The binder covers a patch of a DUF309 domain-containing protein from Nitrospira where several helices meet a long loop. The helices present tryptophans, alanines and leucines, bordered by lysine and arginine. The loop adds phenylalanine, proline, another arginine and exposed backbone.

Target sequence: MQANESPVTADWPRYSSRALPTYRFLPGLTPHPRRDPLGHSFAEPEPRPRPFEQHQWSNSADYLYAVDLYNFGYWWESHEVLEGLWHACGRTTTAGNYFQALIQFAAAHLKRALGNETAARNLARRGLLRLQNSPTSYMGLDTVTFANDVTVWMGDNSRPGVRIRLRPYGIGPSVNEAP

The starting design is a helical minibinder of 75 residues: MSELERMVERFAEVYREELSPEEAEDAIEILRDYIKSLYVESPEDIFEIAKDVVYFLYPDVADEIAERLERALNQ

Backbone model:
């Protein structure tokens, strides 16, 4: 497994215009992004994403960036944004529950990339149990199809990562309130 | 053992107490991998790393574990 190689294919859309980091954090194999002087985000503050109402998901630059990070193999980086969204949108709300599920899927993919299939399956299972509490269509994601894809992925360690395909834009009317 | 290594073991024990055996070993593995990726100078650095690990891997129980880690830091 190529630790620093991005799993990106040319056929997957970007939902955000923000640049991806220069490398993805793989614990033990790359510098810690924020705490190592050679890290891609050294001395930068942790993400402080803006809250948004779920129907406005297509207007949230932070959510769209978190999805891009996840889809392109920046799983640790995605979790930082998602954790911030979890807090900003309310830890115990439907949105917070959804962000927690996505964090667990990011963690699952990271563990598989590091060669730990047992942890990858356990983390994906926890994410699936949590995702069951989300509506079947939520924040632009068909959660049922995604859950089925994760289940298939869990059963076959040769499968590429399960990526998030968001609906076409035009469903989220306005940006969330500024901080 | 060094003060920093002793602190790592103390936080590893919190994970063992709070998670299933399999989950604890996964978290401990990641904790040690993070430390390899960092220049660690203090027990507080290790504490922040240990919190990051559980918020990433087990966000649904991370608050409770973080409180236990904080108590372990202050002993």
């Amino acid at each position: 497994m190529q630790a620093n190689e991005s799993p990106v294919t040319a056929d997957w859309p970007r939902y955000s215009s923000r640049a991806l980091p220069t490398y993805r954090f793989l614990p033990g194999l790359t510098p810690h992004p924020r705490r190592d002087p050679l890290g891609h985000s050294f001395a930068e503050p942790e993400p402080r994403p803006r809250p948004f109402e779920q129907h406005q998901w297509s207007n949230s630059a932070d959510y769209l960036y978190a999805v891009d990070l996840y889809n392109f193999g920046y799983w640790w980086e995605s979790h930082e944004v998602l954790e911030g969204l979890w807090h900003a949108c309310g830890r115990t709300t439907t949105a917070g529950n959804y962000f927690q599920a996505l964090i667990q899927f990011a963690a699952a993919h990271l563990k598989r990339a590091l060669g730990n299939e047992t942890a990858a399956r356990n983390l994906a299972r926890r994410g699936l149990l949590r995702l069951q509490n989300s509506p079947t269509s939520y924040m632009g994601l068909d959660t049922v199809t995604f859950a089925n894809d994760v289940t298939v992925w869990m059963g076959d360690n040769s499968r590429p990562g399960v990526r998030i395909r968001l609906r076409p834009y035009g469903i989220g009317p306005s940006v969330n309130e500024a901080p | 053992m060094s003060e920093l290594e002793r602190m790592v073991e103390r936080f590893a024990e919190v994970y063992r107490e709070e998670l299933s055996p399999e989950e604890a070993e996964d978290a401990i593995e990641i904790l040690r991998d993070y430390i390899k990726s960092l220049y660690v100078e203090s027990p507080e650095d290790i504490f922040e790393i240990a919190k990051d690990v559980v918020y990433f891997l087990y966000p649904d129980v991370a608050d409770e574990i973080a409180e236990r880690l904080e108590r372990a830091l202050n002993q």

Nothing here is measured in an assay: structures and effects on binding alike are model predictions. Each trial is built on, and compared with, the best design so far, called the baseline. Substitutions always refer to the binder.

## Trial 1: Y39R

Binder Tyr39, in the loop after helix 2, has no steady contact with the target. With Y39R in place, the binder is predicted to outperform the baseline. The arginine only grazes target Asp36, so attraction between opposite charges is a plausible but thin explanation. Y39R is carried forward.

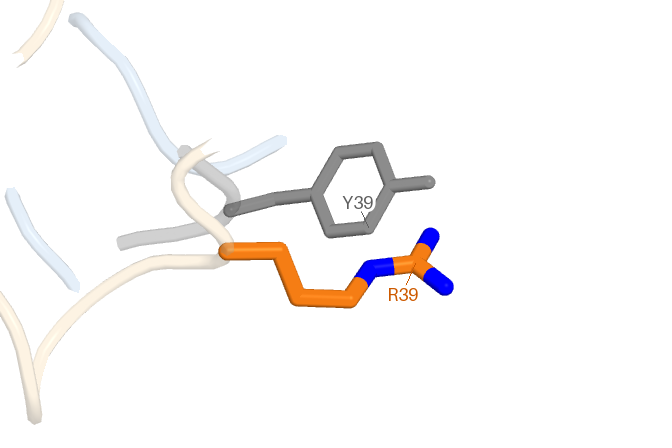
Y39R, with the old side chain gray and the new one orange; target residues are blue in close-ups, though none is near enough to draw here. Each close-up shows one of several predicted models, with close polar atoms joined by dashes; only those that persist from model to model count as bonds in the text.

## Trial 2: L38H/P59H

Both binder residues lie in loops: Leu38 rests against target His32 and Arg35, and Pro59 against target Trp86, Gln100 and Gln104. Taken as a pair, L38H/P59H appears binding-neutral in the model. His38 keeps the leucine's partners, while His59 trades target Gln104 for Ile103. Both sites seem to tolerate a polar ring, although opposing effects could cancel. The baseline stays.

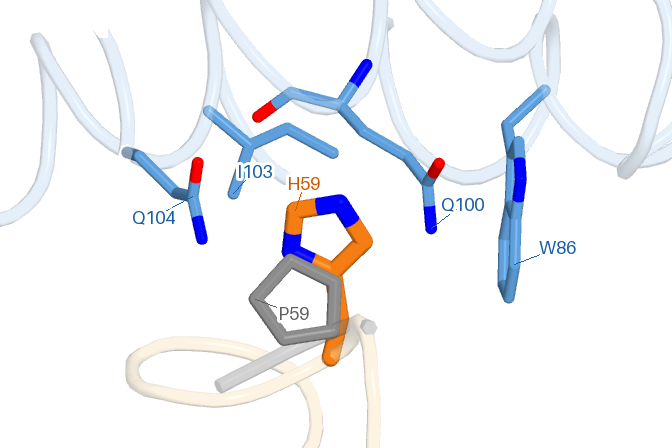
P59H beside target Trp86, Gln100, Ile103 and Gln104.

## Trial 3: S37E/L57F

Binder Ser37, in helix 2, touches target Phe25 and His32 and hydrogen-bonds to the backbone of Gly28, Thr30 and His32. Binder Leu57, in helix 3, meets target Leu123. The S37E/L57F variant, modelled with the target, is seemingly a weaker binder and is set aside.

Glu37 loses the serine's hydrogen bonds and brings negative charge near target Asp36, while Phe57 lies against target Ala107, Leu110 and Lys111. The glutamate is the likelier cause, but the pair cannot prove it.

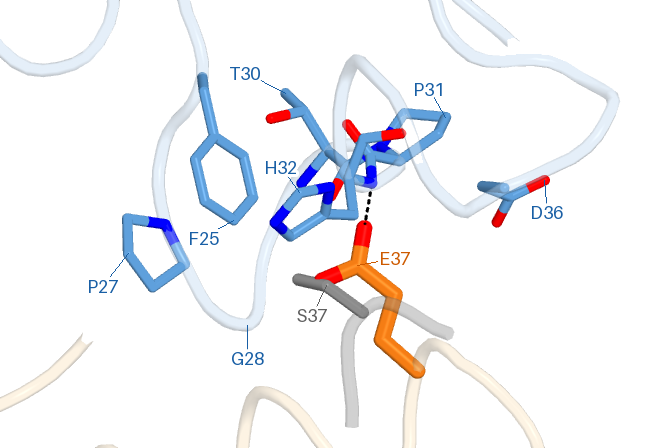
S37E and the target loop, including Phe25, Gly28, Thr30, His32 and Asp36.

## Trial 4: P59G

Binder Pro59 follows helix 3 and contacts target Trp86, Gln100 and Gln104. The P59G variant is one to drop: it is predicted to bind far worse. The model cannot place it reliably on the target. Glycine removes the ring's packing surface and frees the backbone, and either change could be costly.

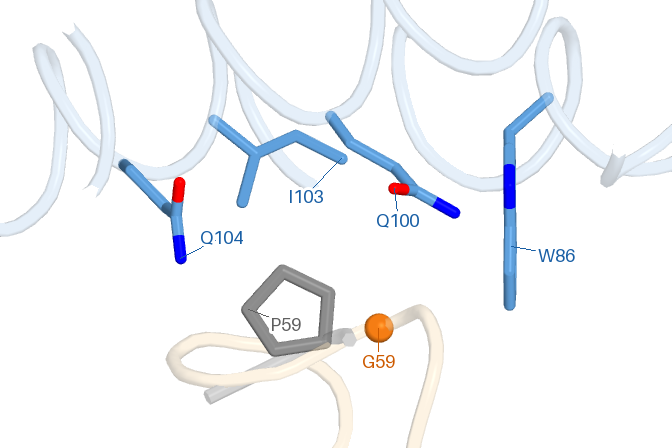
P59G, shown with target Trp86, Gln100, Ile103 and Gln104.

## Trial 5: Y55I/P59F

Binder Tyr55, in helix 3, lies against target Glu83 and Trp86, sharing that tryptophan with binder Pro59. If Y55I/P59F is made, the binder is expected to bind much worse. Ile55 merely brushes target Glu83, whereas Phe59 reaches the same partners that histidine does. Losing the tyrosine's aromatic packing may explain the result, though the phenylalanine's bulk could also contribute. Neither substitution is kept.

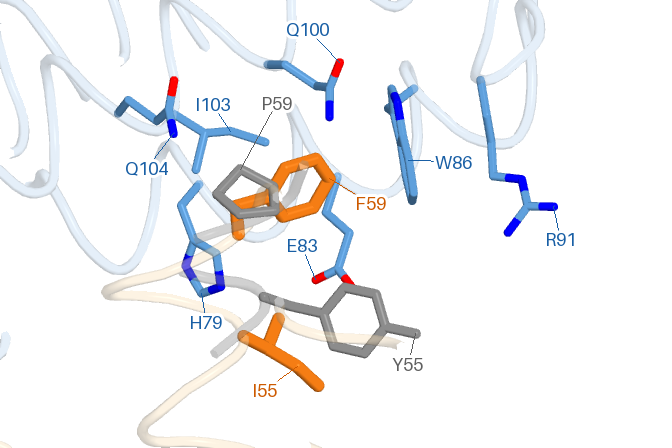
Y55I/P59F amid target residues including Glu83, Trp86, Gln100 and Ile103.

## Trial 6: P59V

Here valine replaces the binder proline that sits on target Trp86, Gln100 and Gln104. After P59V, the predicted affinity is about level with the baseline, which is retained. Valine keeps these partners and adds target Ile103. Set beside glycine, this suggests that position 59 needs a side chain to pack with, though not necessarily proline's ring.

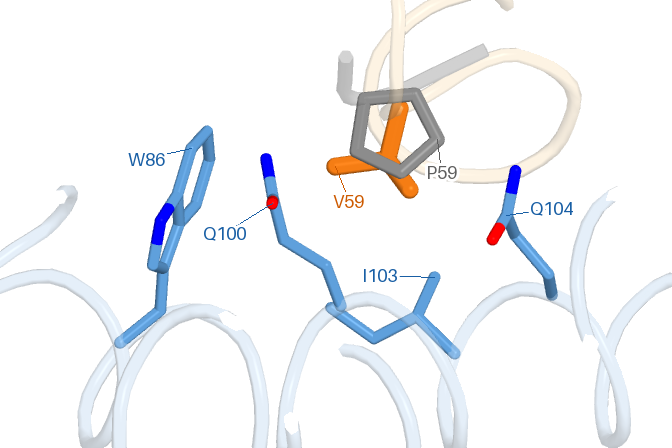
P59V near target Trp86, Gln100, Ile103 and Gln104.

## Trial 7: D33S

Binder Asp33, in helix 2, lies along target Pro27 and Gly28, with a backbone hydrogen bond to the glycine. With D33S in place, the modelled binder underperforms the baseline. Serine keeps only the Pro27 contact, and binder Ser37 loses its backbone bond to target His32. The smaller residue may support the target loop less well, and Asp33 stays.

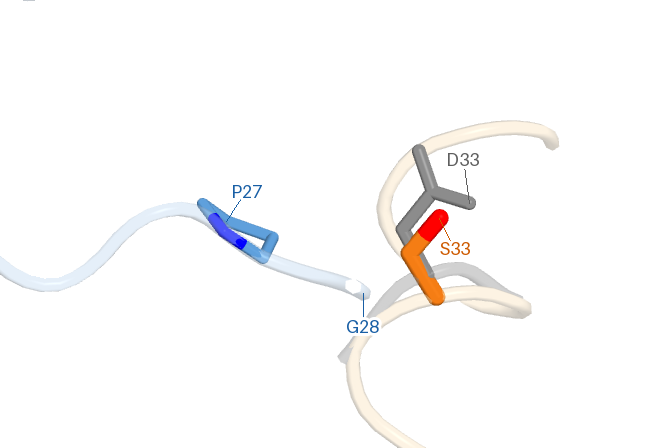
D33S next to target Pro27 and Gly28.

## Trial 8: D45E

Binder Asp45, in helix 3, forms a salt bridge with target Arg35. Taken on its own, D45E appears to disfavor binding in the model and is not kept. The glutamate scarcely reaches Arg35, which pairs with binder Asp52 instead, and binder Asp33 and Ser37 lose hydrogen bonds to target Gly28. The charge is unchanged, so the added length may unsettle the fit around this loop.

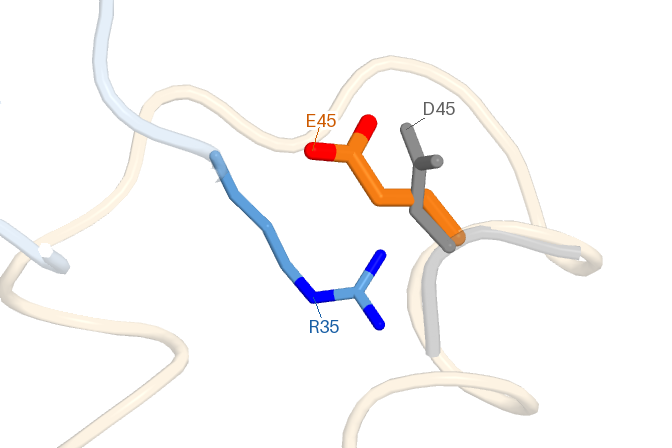
D45E alongside target Arg35.

## Trial 9: D60V

Binder Asp60, in the loop after helix 3, makes salt bridges with target Arg126 and Arg130. Modelled in the complex, the D60V variant is seemingly a far weaker binder. Valine makes only glancing contact with target Gln100 and Arg130, and neighboring binder Tyr58 and Pro59 lose some packing. A nonpolar side chain leaves the arginines without this counter-charge, which probably explains the loss. Asp60 is retained.

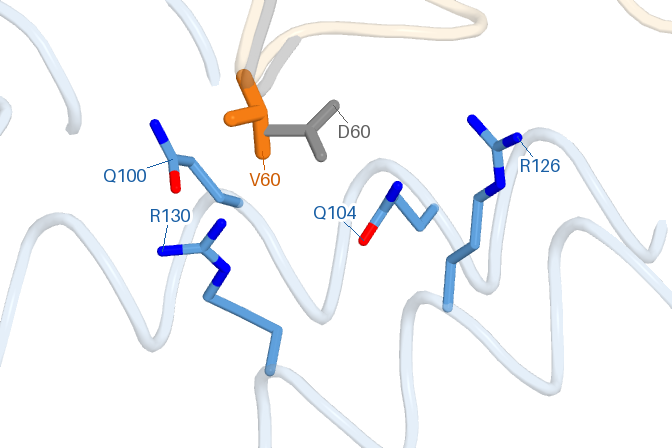
D60V with target Gln100, Gln104, Arg126 and Arg130.

## Trial 10: E48L

Binder Glu48, in helix 3, leans on target Arg35. The E48L variant is discarded, as it is computed to bind worse. Leucine touches the same arginine, so the contacts do not explain the result. The loss of negative charge near a positive side chain is one possibility.

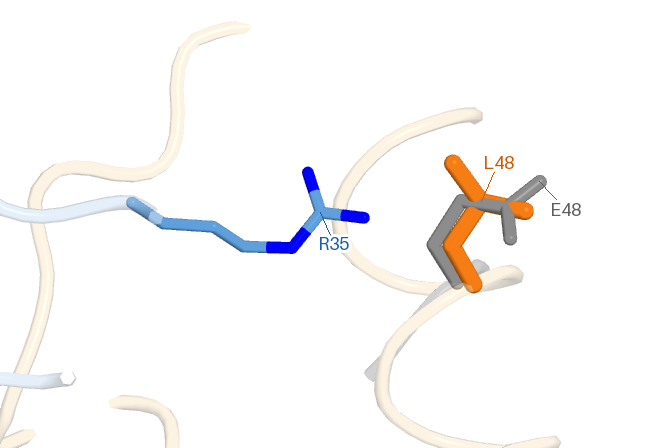
E48L beside target Arg35.

## Trial 11: E29Q/F56M

Binder Glu29, in helix 2, forms a salt bridge with target Lys111 and a hydrogen bond with Asn116. Binder Phe56, in helix 3, sits among target Trp76, His79, Ala106, Ala107 and Leu110. If E29Q/F56M is made, binding is predicted to be far worse, and no dependable arrangement of the complex emerges. Glutamine lacks the charge and methionine the flat ring, so either could be responsible. The baseline is unchanged.

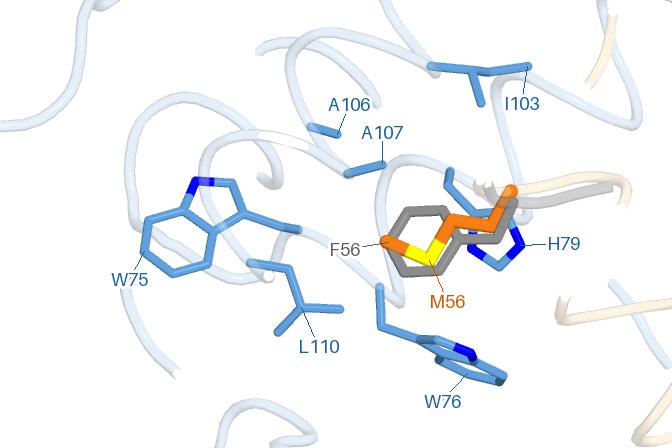
F56M among target residues including Trp76, His79, Ala107 and Leu110.

## Trial 12: Y34M

Binder Tyr34, in helix 2, touches target Phe25, Pro27 and His32 and hydrogen-bonds to Trp76. After Y34M, the binder shows a large gain in predicted affinity and becomes the baseline.

Methionine nestles against target Phe25, Pro27 and Trp76, and binder Asp52 now meets that tryptophan too. A flexible, nonpolar chain probably fits among these rings better than a rigid phenol. Notice that the gain comes despite lost hydrogen bonds, both to target Trp76 and to Gly28.

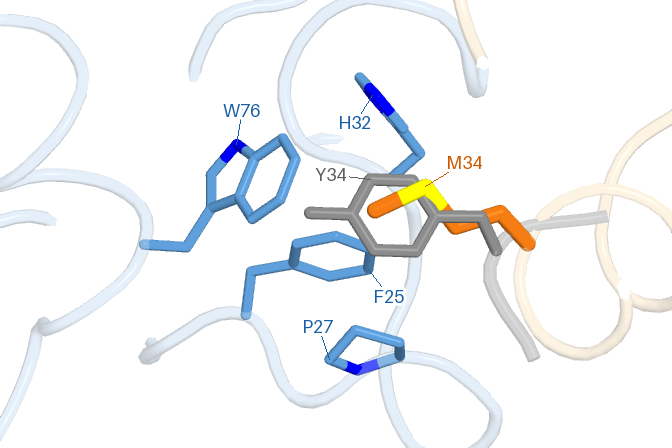
Y34M with target Phe25, Pro27, His32 and Trp76.

## Trial 13: D45A

In this baseline, binder Asp45 only skims target Arg35. With D45A in place, the binder roughly matches the baseline in predicted binding, so the substitution is not adopted. Alanine's contact is just as faint. The charge seems dispensable here, which fits the idea that glutamate's difficulty is its length, although the two trials have different baselines.

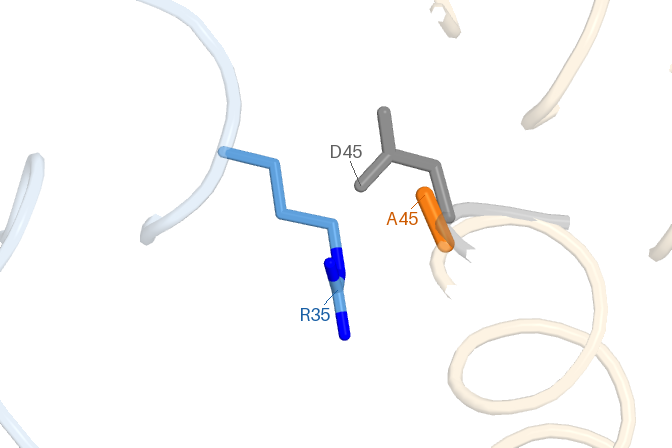
D45A near target Arg35.

## Trial 14: F56V

Binder Phe56 occupies the pocket lined by target Trp76, His79, Ala106, Ala107 and Leu110. By itself, F56V appears to disfavor binding strongly in the model, which finds no trustworthy placement for the binder. Short, branched valine presumably cannot fill the space that the ring does. Phe56 stays.

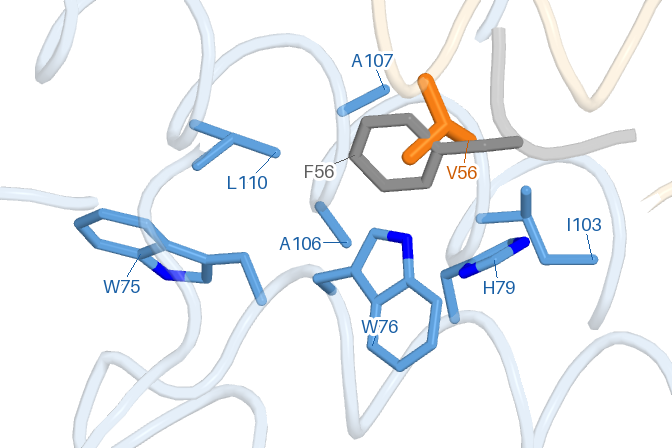
F56V amid target residues including Trp76, His79, Ala106 and Leu110.

## Trial 15: L38S/L57M

Binder Leu38 now contacts target His32, Arg35 and Asp36, and binder Leu57 contacts target Leu123. The L38S/L57M variant, modelled in complex with the target, is seemingly a stronger binder, and both substitutions are kept.

Ser38 touches only target Arg35, while Met57 spans target Leu123 and Lys111. Binder Asp33 and Ser37 regain their hydrogen bonds to target Gly28. Serine may let the loop settle and methionine may extend the packing, but neither can be credited alone.

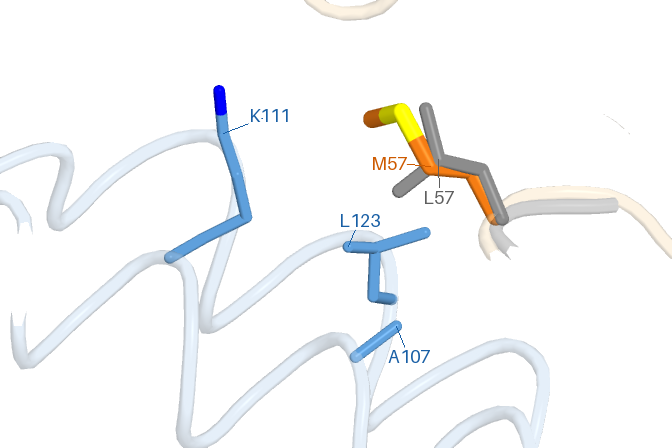
L57M beside target Ala107, Lys111 and Leu123.

## What this target wants

The best design overall carries Y34M/L38S/Y39R/L57M and is predicted, with a confidently modelled interface, to bind far better than the start.

Final sequence: MSELERMVERFAEVYREELSPEEAEDAIEILRDMIKSSRVESPEDIFEIAKDVVYFMYPDVADEIAERLERALNQ

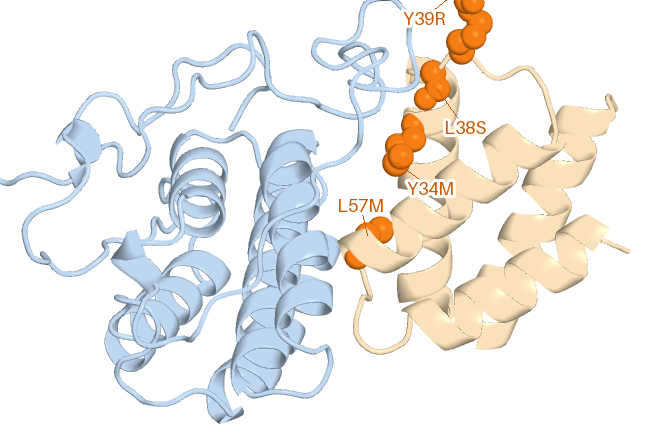
The whole final complex, with the target pale blue, the binder pale orange and side chains that differ from the start as orange spheres.

Against the target's helices, the predictions favor an aromatic ring at binder position 56, where phenylalanine fills the pocket by target Trp76 and Leu110. Binder Tyr55 and Met57 extend that packing, though their evidence comes only from paired substitutions. Position 59 needs a side chain against target Trp86, and proline or valine serves. Position 60 calls for an acid facing target Arg126.

Along the target's loop, the predictions favor flexible, nonpolar methionine at binder position 34, aspartate at 33, arginine at 39 and, less certainly, small polar serines at 37 and 38. They argue against valine at 56 or 60, glycine at 59, leucine in place of the acid at 48, a longer acid at 45 and probably a negative charge at 37, close to target Asp36.